# Mutating a nanobody against ribonuclease H

The target is ribonuclease H from Gammaproteobacteria.

Target sequence: METTVTSNAKEVINAYTDGSCITQKCLGGWAFILTRADKELERSGHERKTTSNRMELTAAIKALEVIYKKYPNNPITVHTDSQYVKNGITTWIRCWKRNGWRRSDRKPVLNADLWQKLDELNESMNVSWEWVKAHNGHPLNERVHMLAYSAIPQK

Starting nanobody, numbered sequentially rather than by an antibody scheme: DVQLVESGGGLVQPGGSLRLSCAASGFILIDYLSGWFRQAPGKEREFIGAISAGSNRTFYAVSEWGRFTISRDNSKNTLYLQMNSLRPEDTAVYYCAAVTVSSRKSPSPLGYWGQGTLVTVSS

Folding the sequences together gives this model.
Amino acid sequence: METTVTSNAKEVINAYTDGSCITQKCLGGWAFILTRADKELERSGHERKTTSNRMELTAAIKALEVIYKKYPNNPITVHTDSQYVKNGITTWIRCWKRNGWRRSDRKPVLNADLWQKLDELNESMNVSWEWVKAHNGHPLNERVHMLAYSAIPQK
Amino acid sequence: DVQLVESGGGLVQPGGSLRLSCAASGFILIDYLSGWFRQAPGKEREFIGAISAGSNRTFYAVSEWGRFTISRDNSKNTLYLQMNSLRPEDTAVYYCAAVTVSSRKSPSPLGYWGQGTLVTVSS
Repeated sequence: METTVTSNAKEVINAYTDGSCITQKCLGGWAFILTRADKELERSGHERKTTSNRMELTAAIKALEVIYKKYPNNPITVHTDSQYVKNGITTWIRCWKRNGWRRSDRKPVLNADLWQKLDELNESMNVSWEWVKAHNGHPLNERVHMLAYSAIPQK
Repeated sequence: DVQLVESGGGLVQPGGSLRLSCAASGFILIDYLSGWFRQAPGKEREFIGAISAGSNRTFYAVSEWGRFTISRDNSKNTLYLQMNSLRPEDTAVYYCAAVTVSSRKSPSPLGYWGQGTLVTVSS
């Protein structure tokens, strides 16, 4: 045993998130799967009077909320196939924060309530974002897609 | 008309086996992510497993310990669930579902559900 320095990095928490919405009915479902080493945790839920983009945001928020309670100091990677979530977090949010979360017509940024919550969680932890193509066939992305769809109310 | 129709449910003794079928009409099943769910009385609907669009790759809920197997017969446009070593807690209505894997285009349907088939495991 040449060295006894205990500098092991904490395990990465992987969050696979997805949201779906039956647009004509405004009925949505969201889901996430968290993985850490060989353990998994999945959750899903639904909302009425919602949109696909709101469900994508909600899935990410719900996943990060669970991680904040259980593993707030671990590095996190969020896997999403949502271009909306990725563009917002990586690009649009800087402009929105600078402009007080207002559009050029002075109205609030669309879904600002969810974006502000996601931004707070993202800033409070060590989060990385990874965009996954929807058609790429990743097992956990496909599973979370099925879960999100199954959470949508059938009425 | 587009539909999914489950069949093959029934009464079976503990330890028995049962094969459920889900016949799709009005669309090509291999183009969809398709799979099985169940709902026991008084419980929320539970994911069992699915098979990927365009391939034979399957995946299952963590709680499924290898007793269930999903397959698809493309020539019959039919999804199957083989259930072995059945237990009383497997008693539920079993549903199949098919979900689009790619397009965000409105107003296309996200997917379809079957009406369900009852499986009762009882001595």

All structures here are computed, and every verdict on binding is a prediction drawn from a modelled interface, not a measurement.

## The CDR3 backbone and CDR2

Step 1 is S103Q+S106T+G111V, all in the nanobody's CDR3 loop. Ser103 grazes target His135, Ser106 has no lasting contact, and the Gly111 backbone hydrogen-bonds to target Tyr149. The variant is a far poorer predicted binder, so the starting design stays. No reliable pose emerges. Valine may crowd Tyr149 or disfavor a backbone shape that glycine allows, but the mutations are not tested separately.

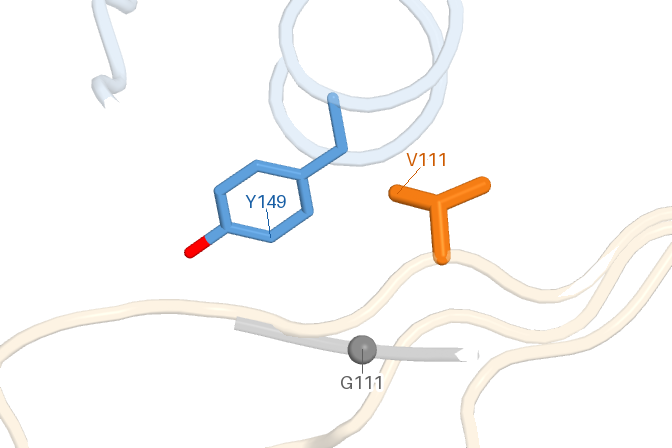
G111V beside target Tyr149, with the old side chain in gray, the new one in orange and the target in blue. Throughout, dashed lines are the polar contacts of just the one model drawn; some don't hold up in repeat predictions, and the text doesn't count them.

Step 2 is R57Q+S102Q+S106T. In CDR2, Arg57 forms a salt bridge with target Glu142 and a hydrogen bond to the backbone of target Gly137, while neither CDR3 serine holds a contact. Predicted binding is essentially unchanged, and the mutations are dropped. Gln57 only brushes target Gly137 and Pro139, and Gln102 and Thr106 find no partner. The arginine's bonds therefore seem dispensable. S106T is tolerated here, which shifts suspicion in step 1 toward the other two mutations.

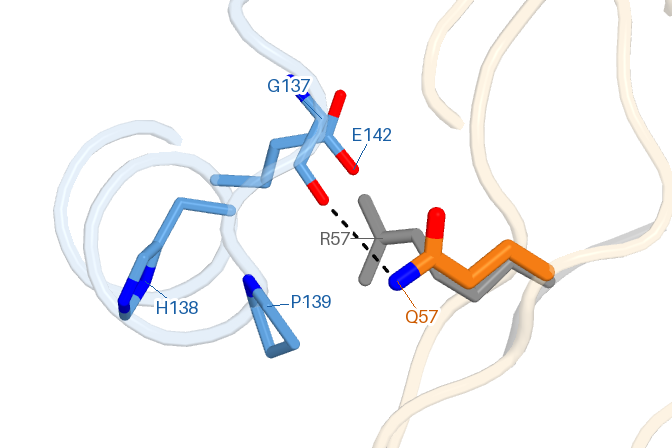
R57Q with target Gly137, His138, Pro139 and Glu142.

Step 3, F59R, replaces a CDR2 ring that lies against target Glu142 and Arg143. The mutation is predicted to destabilize the complex greatly and is discarded. The variant cannot be placed with confidence. Although arginine might pair with Glu142, it would also bring positive charge close to Arg143, and repulsion there is a plausible cause.

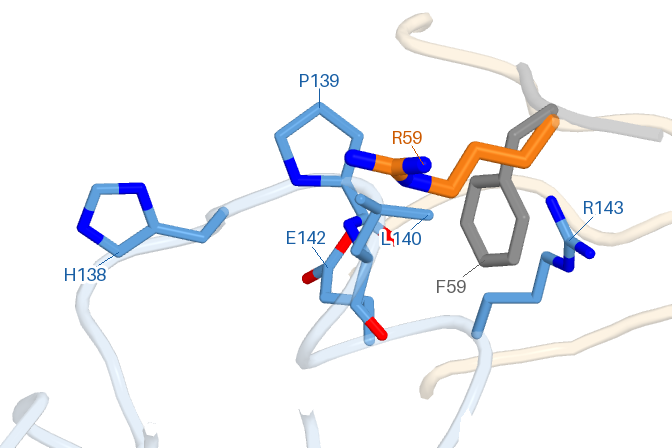
F59R laid onto the earlier design's pose, near target Pro139, Glu142 and Arg143.

## Along the CDR3 loop

Step 4 makes R104N at a binder position with no persistent target contact. It comes out about level in the prediction and is not kept. Asn104 is just as unengaged, so the charge here appears to matter little. Binder Leu110 loses its packing against target Ser20 at no evident cost.

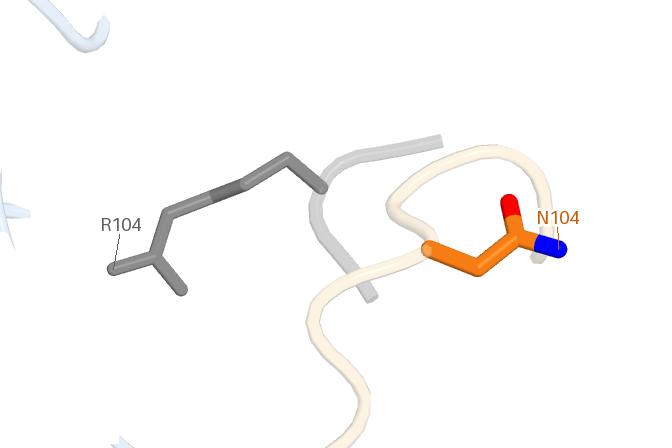
R104N, with the old binder laid onto the new pose and no target residue near enough to draw.

Step 5 is V101T. Binder Val101 sits at the fringe of target Ala134, His135 and His145. The modelled interface holds about steady, and valine stays. Thr101 rests against His135 and hydrogen-bonds to it through the binder's backbone, yet these added contacts bring no clear benefit.

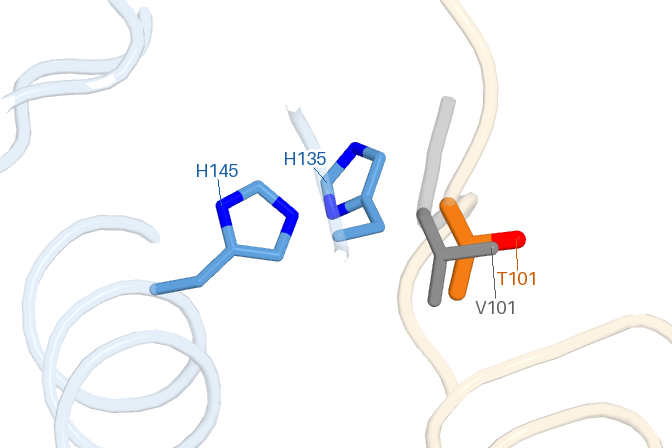
V101T with target His135 and His145.

Step 6, P109V, changes a CDR3 proline that has no stable contact with the target. The variant is a better predicted binder and becomes the best design so far. Val109 packs against target Ser20 and Tyr149 and makes a backbone-to-backbone hydrogen bond with target Cys21. Next to it, binder Ser108 now leans on target Thr23 and bonds to its backbone. In exchange, binder Val99 loses its packing with target His145 and Met146, as does binder Leu110 with Ser20.

The likely reason lies in the main chain. Proline has no amide hydrogen to donate, whereas valine has one and favors an extended shape suited to pairing with the target's strand at Ser20 to Ile22.

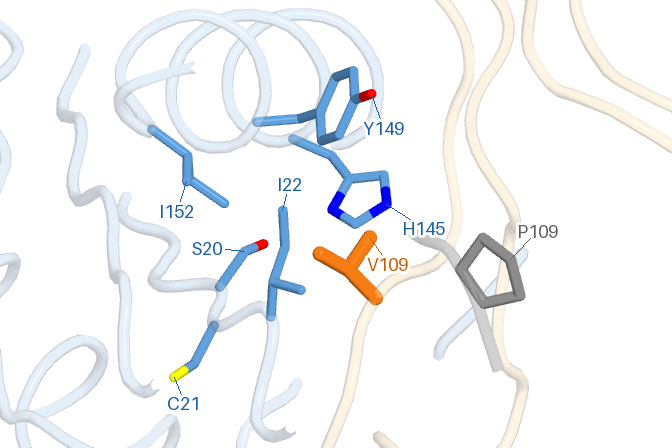
P109V, with the old binder laid onto the new pose, near target Ser20, Cys21, Ile22 and Tyr149.

## Around target Glu142 and Thr23

Step 7 adds S52H to the design carrying P109V. Binder Ser52, in CDR2, hydrogen-bonds to target Glu142. Predicted binding is sharply reduced, so serine is retained. The histidine variant has no dependable pose. Its ring probably cannot fit where a small hydroxyl reaches the carboxylate, even though histidine can also donate a hydrogen bond.

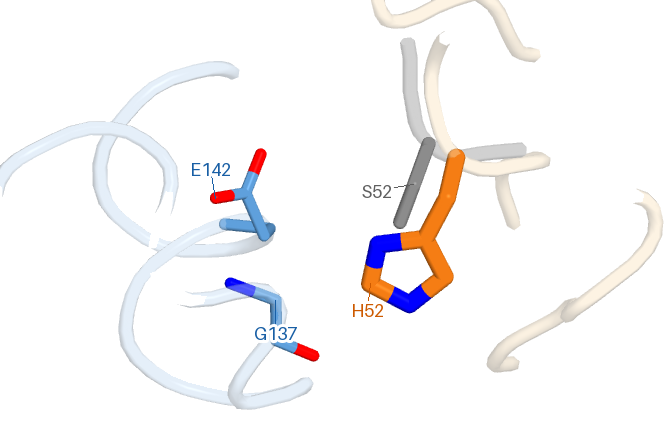
S52H with target Gly137 and Glu142.

Step 8 is P107G. In the best design so far, CDR3 Pro107 only skims target Cys21, Thr23 and Ser52. Predicted binding is about the same, and the mutation is not adopted at this step. The Gly107 backbone gains a hydrogen bond to the target's Ser52, perhaps offset by the cost of ordering a more flexible loop.

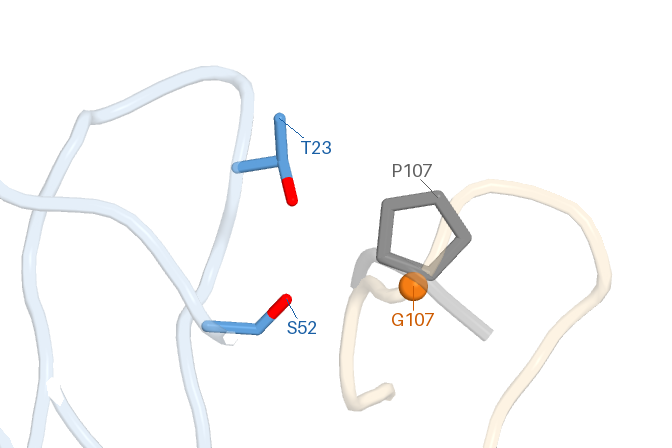
P107G with target Thr23 and Ser52.

Step 9 makes L33F in CDR1, where Leu33 nestles against target Glu142 and Met146. The variant comes out far behind in the prediction, and leucine stays. No trustworthy arrangement of the complex is found. Both side chains are hydrophobic, so the likely trouble is shape: a larger, rigid ring may not fit against this target helix.

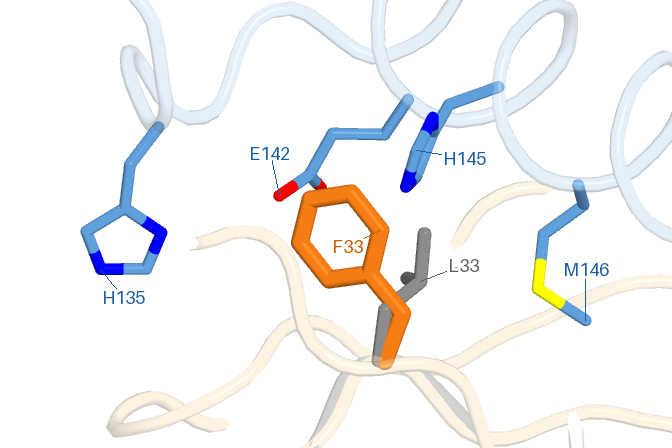
L33F laid onto the earlier design's pose, with target His135, Glu142, His145 and Met146.

Step 10 is F59Q. Binder Phe59 now covers target Pro139, Glu142 and Arg143. The variant is neither a clearly better nor a clearly poorer predicted binder and is set aside. Gln59 still lies against Pro139 and Arg143 and adds a hydrogen bond to the Pro139 backbone. An aromatic ring seems unnecessary, which suggests that step 3 reflects arginine's charge or length more than the loss of phenylalanine.

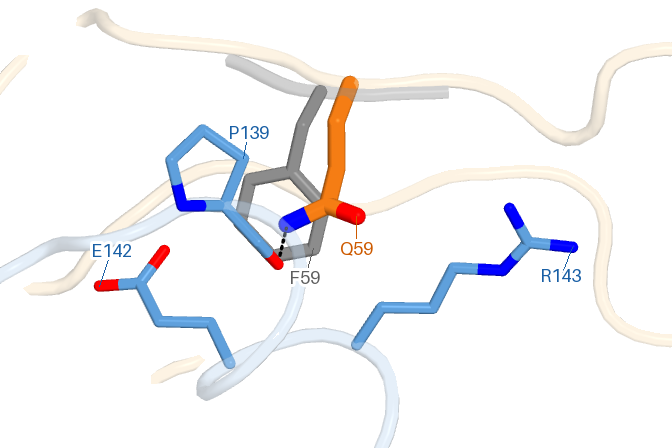
F59Q with target Pro139, Glu142 and Arg143.

## CDR3 at target His145 and Thr23

Step 11, T100D, alters a binder residue whose backbone hydrogen-bonds to target His145. The modelled interface deteriorates severely, and threonine is kept. Asp100 has no lasting target contact. Further along the loop, Ser108 lets go of target Thr23, and the backbone of binder Pro107 bonds to it instead. Swapping a branched, neutral side chain for a charged one apparently rearranges the loop, so even a backbone contact can depend on the side chain.

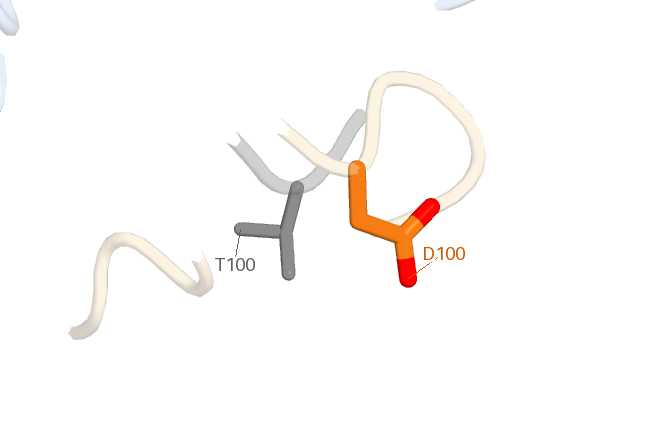
T100D, with no target residue close enough to be shown.

Step 12 is S103D+R104L+S108I. Binder Ser103 lightly touches target Ala134, Arg104 has no regular partner, and Ser108 sits against target Thr23 and bonds to its backbone. The set is predicted to destabilize the complex strongly and is not carried forward. There is no reliable pose to inspect. Isoleucine removes the hydroxyl at 108 and adds bulk, but the new negative charge at 103 or the leucine at 104 could also contribute.

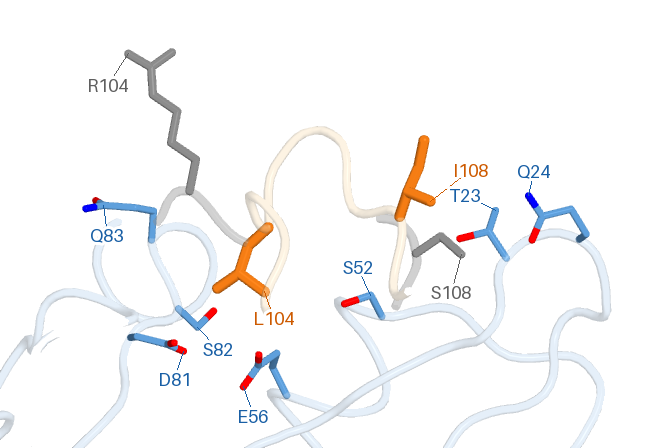
S108I and R104L, with target residues including Thr23, Gln24, Asp81 and Gln83.

## CDR2 position 59 and the middle of CDR3

Step 13 is F59G+V101N+P107G. Binder Phe59 lies over target Pro139, Glu142 and Arg143, Val101 now rests on target His135, and Pro107 grazes target Cys21, Thr23 and Ser52. Predicted binding is improved, and all three mutations join P109V in the best design so far.

The new residues touch little: Gly59 brushes Pro139, Asn101 brushes target His145, and Gly107 keeps the proline's faint contacts. Binder Val99, however, regains its packing against target His145 and Met146. One reading is that less bulk and a freer loop let the nanobody settle better on the helix. No single mutation can take the credit, and P107G alone makes no clear difference in step 8.

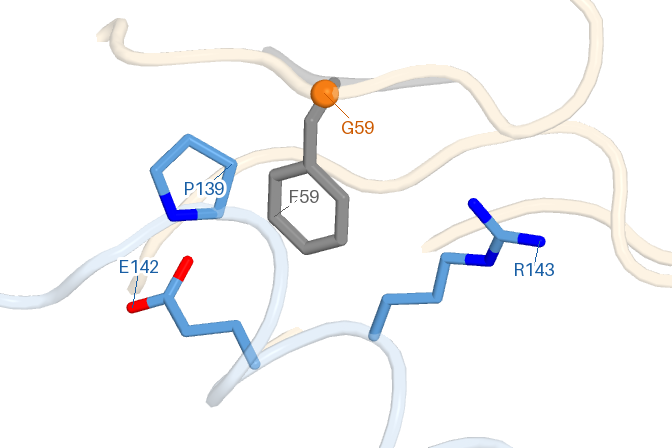
F59G with target Pro139, Glu142 and Arg143.

Step 14 is G59F+R104G+S108N. Binder Gly59 scarcely reaches target Pro139, Arg104 remains unengaged, and Ser108 packs against target Thr23 with hydrogen bonds to its backbone and side chain. The variant comes out behind in the prediction and is dropped. Phe59 recovers its packing with target Pro139, Glu142 and Arg143, Gly104 skims target Asp81 and Gln83, and Asn108 preserves the serine's contacts. Meanwhile binder Val99 slips off target Met146. This fits the idea that packing at Met146 is worth more than the ring at 59, although the other two mutations may share responsibility.

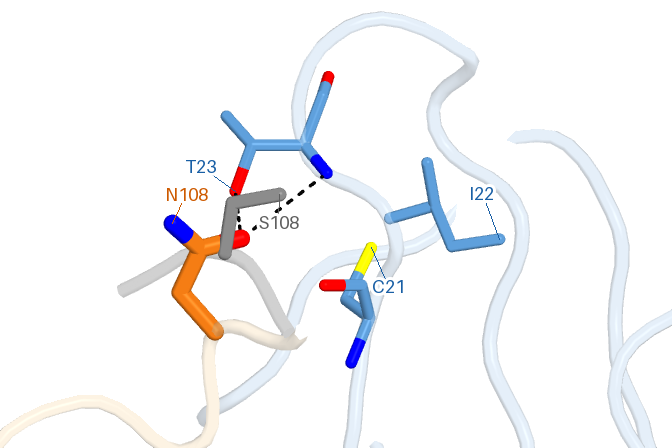
S108N with target Cys21, Ile22 and Thr23.

Step 15, K105R, exchanges a CDR3 lysine that makes no sustained target contact. Predicted binding is effectively unchanged, and lysine stays. Arg105 finds no steady partner either, consistent with a charge-preserving swap outside the contact surface.

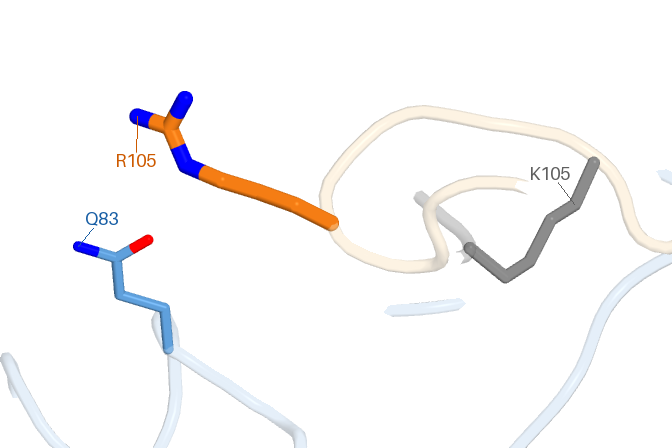
K105R, with the old binder laid onto the new pose, near target Gln83.

Step 16 is G107S, at a binder glycine in glancing contact with target Cys21, Thr23 and Ser52. The variant draws roughly level in the prediction, so glycine remains. Ser107 makes the same light contacts. Proline, glycine and serine all seem acceptable at this peripheral position.

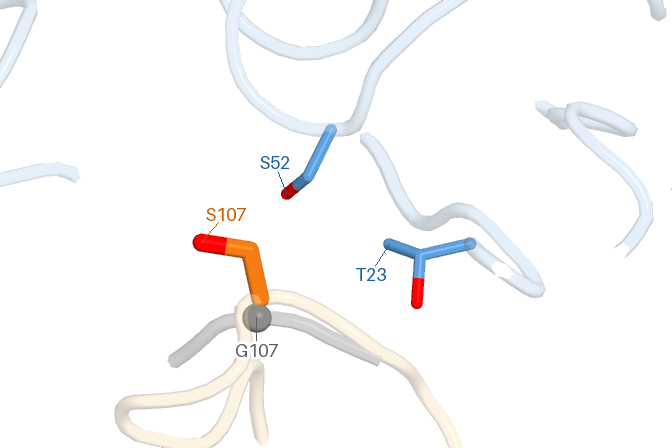
G107S with target Thr23 and Ser52.

## The whole interface

The best design overall carries F59G+V101N+P107G+P109V. It is a far better predicted binder than the starting nanobody, and its interface is modelled with confidence.

Final sequence: DVQLVESGGGLVQPGGSLRLSCAASGFILIDYLSGWFRQAPGKEREFIGAISAGSNRTGYAVSEWGRFTISRDNSKNTLYLQMNSLRPEDTAVYYCAAVTNSSRKSGSVLGYWGQGTLVTVSS

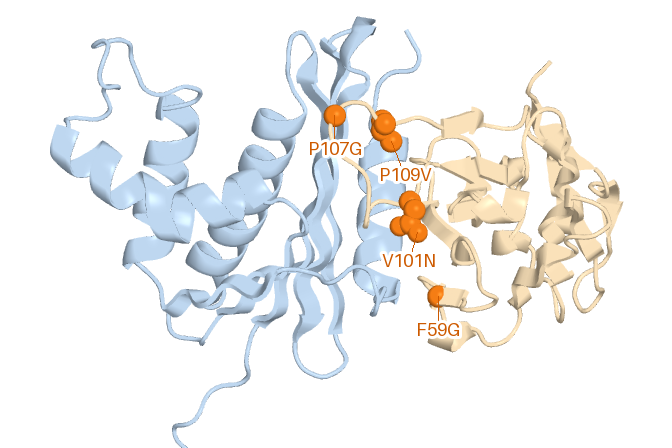
The final complex, with the target in pale blue, the binder in pale orange and the side chains that differ from the start as orange spheres.

The predictions favor a binder that covers the target helix from Glu142 to Ser150 with well-fitted hydrophobic side chains. Binder Leu33 and Val99, with framework Phe37 and Phe47, surround target Met146, while framework Trp113 lies against target Tyr149, Ser150 and Gln154. Of these binder positions only 33 is varied, and leucine is strongly preferred there to phenylalanine.

They also favor a CDR3 that offers its backbone for hydrogen bonding. Valine at 109, the only gain traced to a single mutation, pairs with target Cys21, beside a small polar residue at 108 that engages target Thr23. The backbone of binder Thr100 holds target His145, and those of binder Gly111 and Tyr112 hold target Tyr149. In CDR2, the small Ser52 suits target Glu142, while position 59 accepts neutral residues and is glycine in the best combination. Binder positions 101, 104, 105 and 107 tolerate the single substitutions tried.

The predictions argue against bulky rings at binder positions 33 and 52, arginine at 59 and aspartate at 100. With less certainty, because they appear only in combinations, valine at 111, isoleucine at 108 and glutamine or aspartate at 103 are also best avoided. Extra hydrogen bonds at the rim bring little predicted benefit, and the favored design instead combines a close fit on the target's helix with backbone pairing along its strand.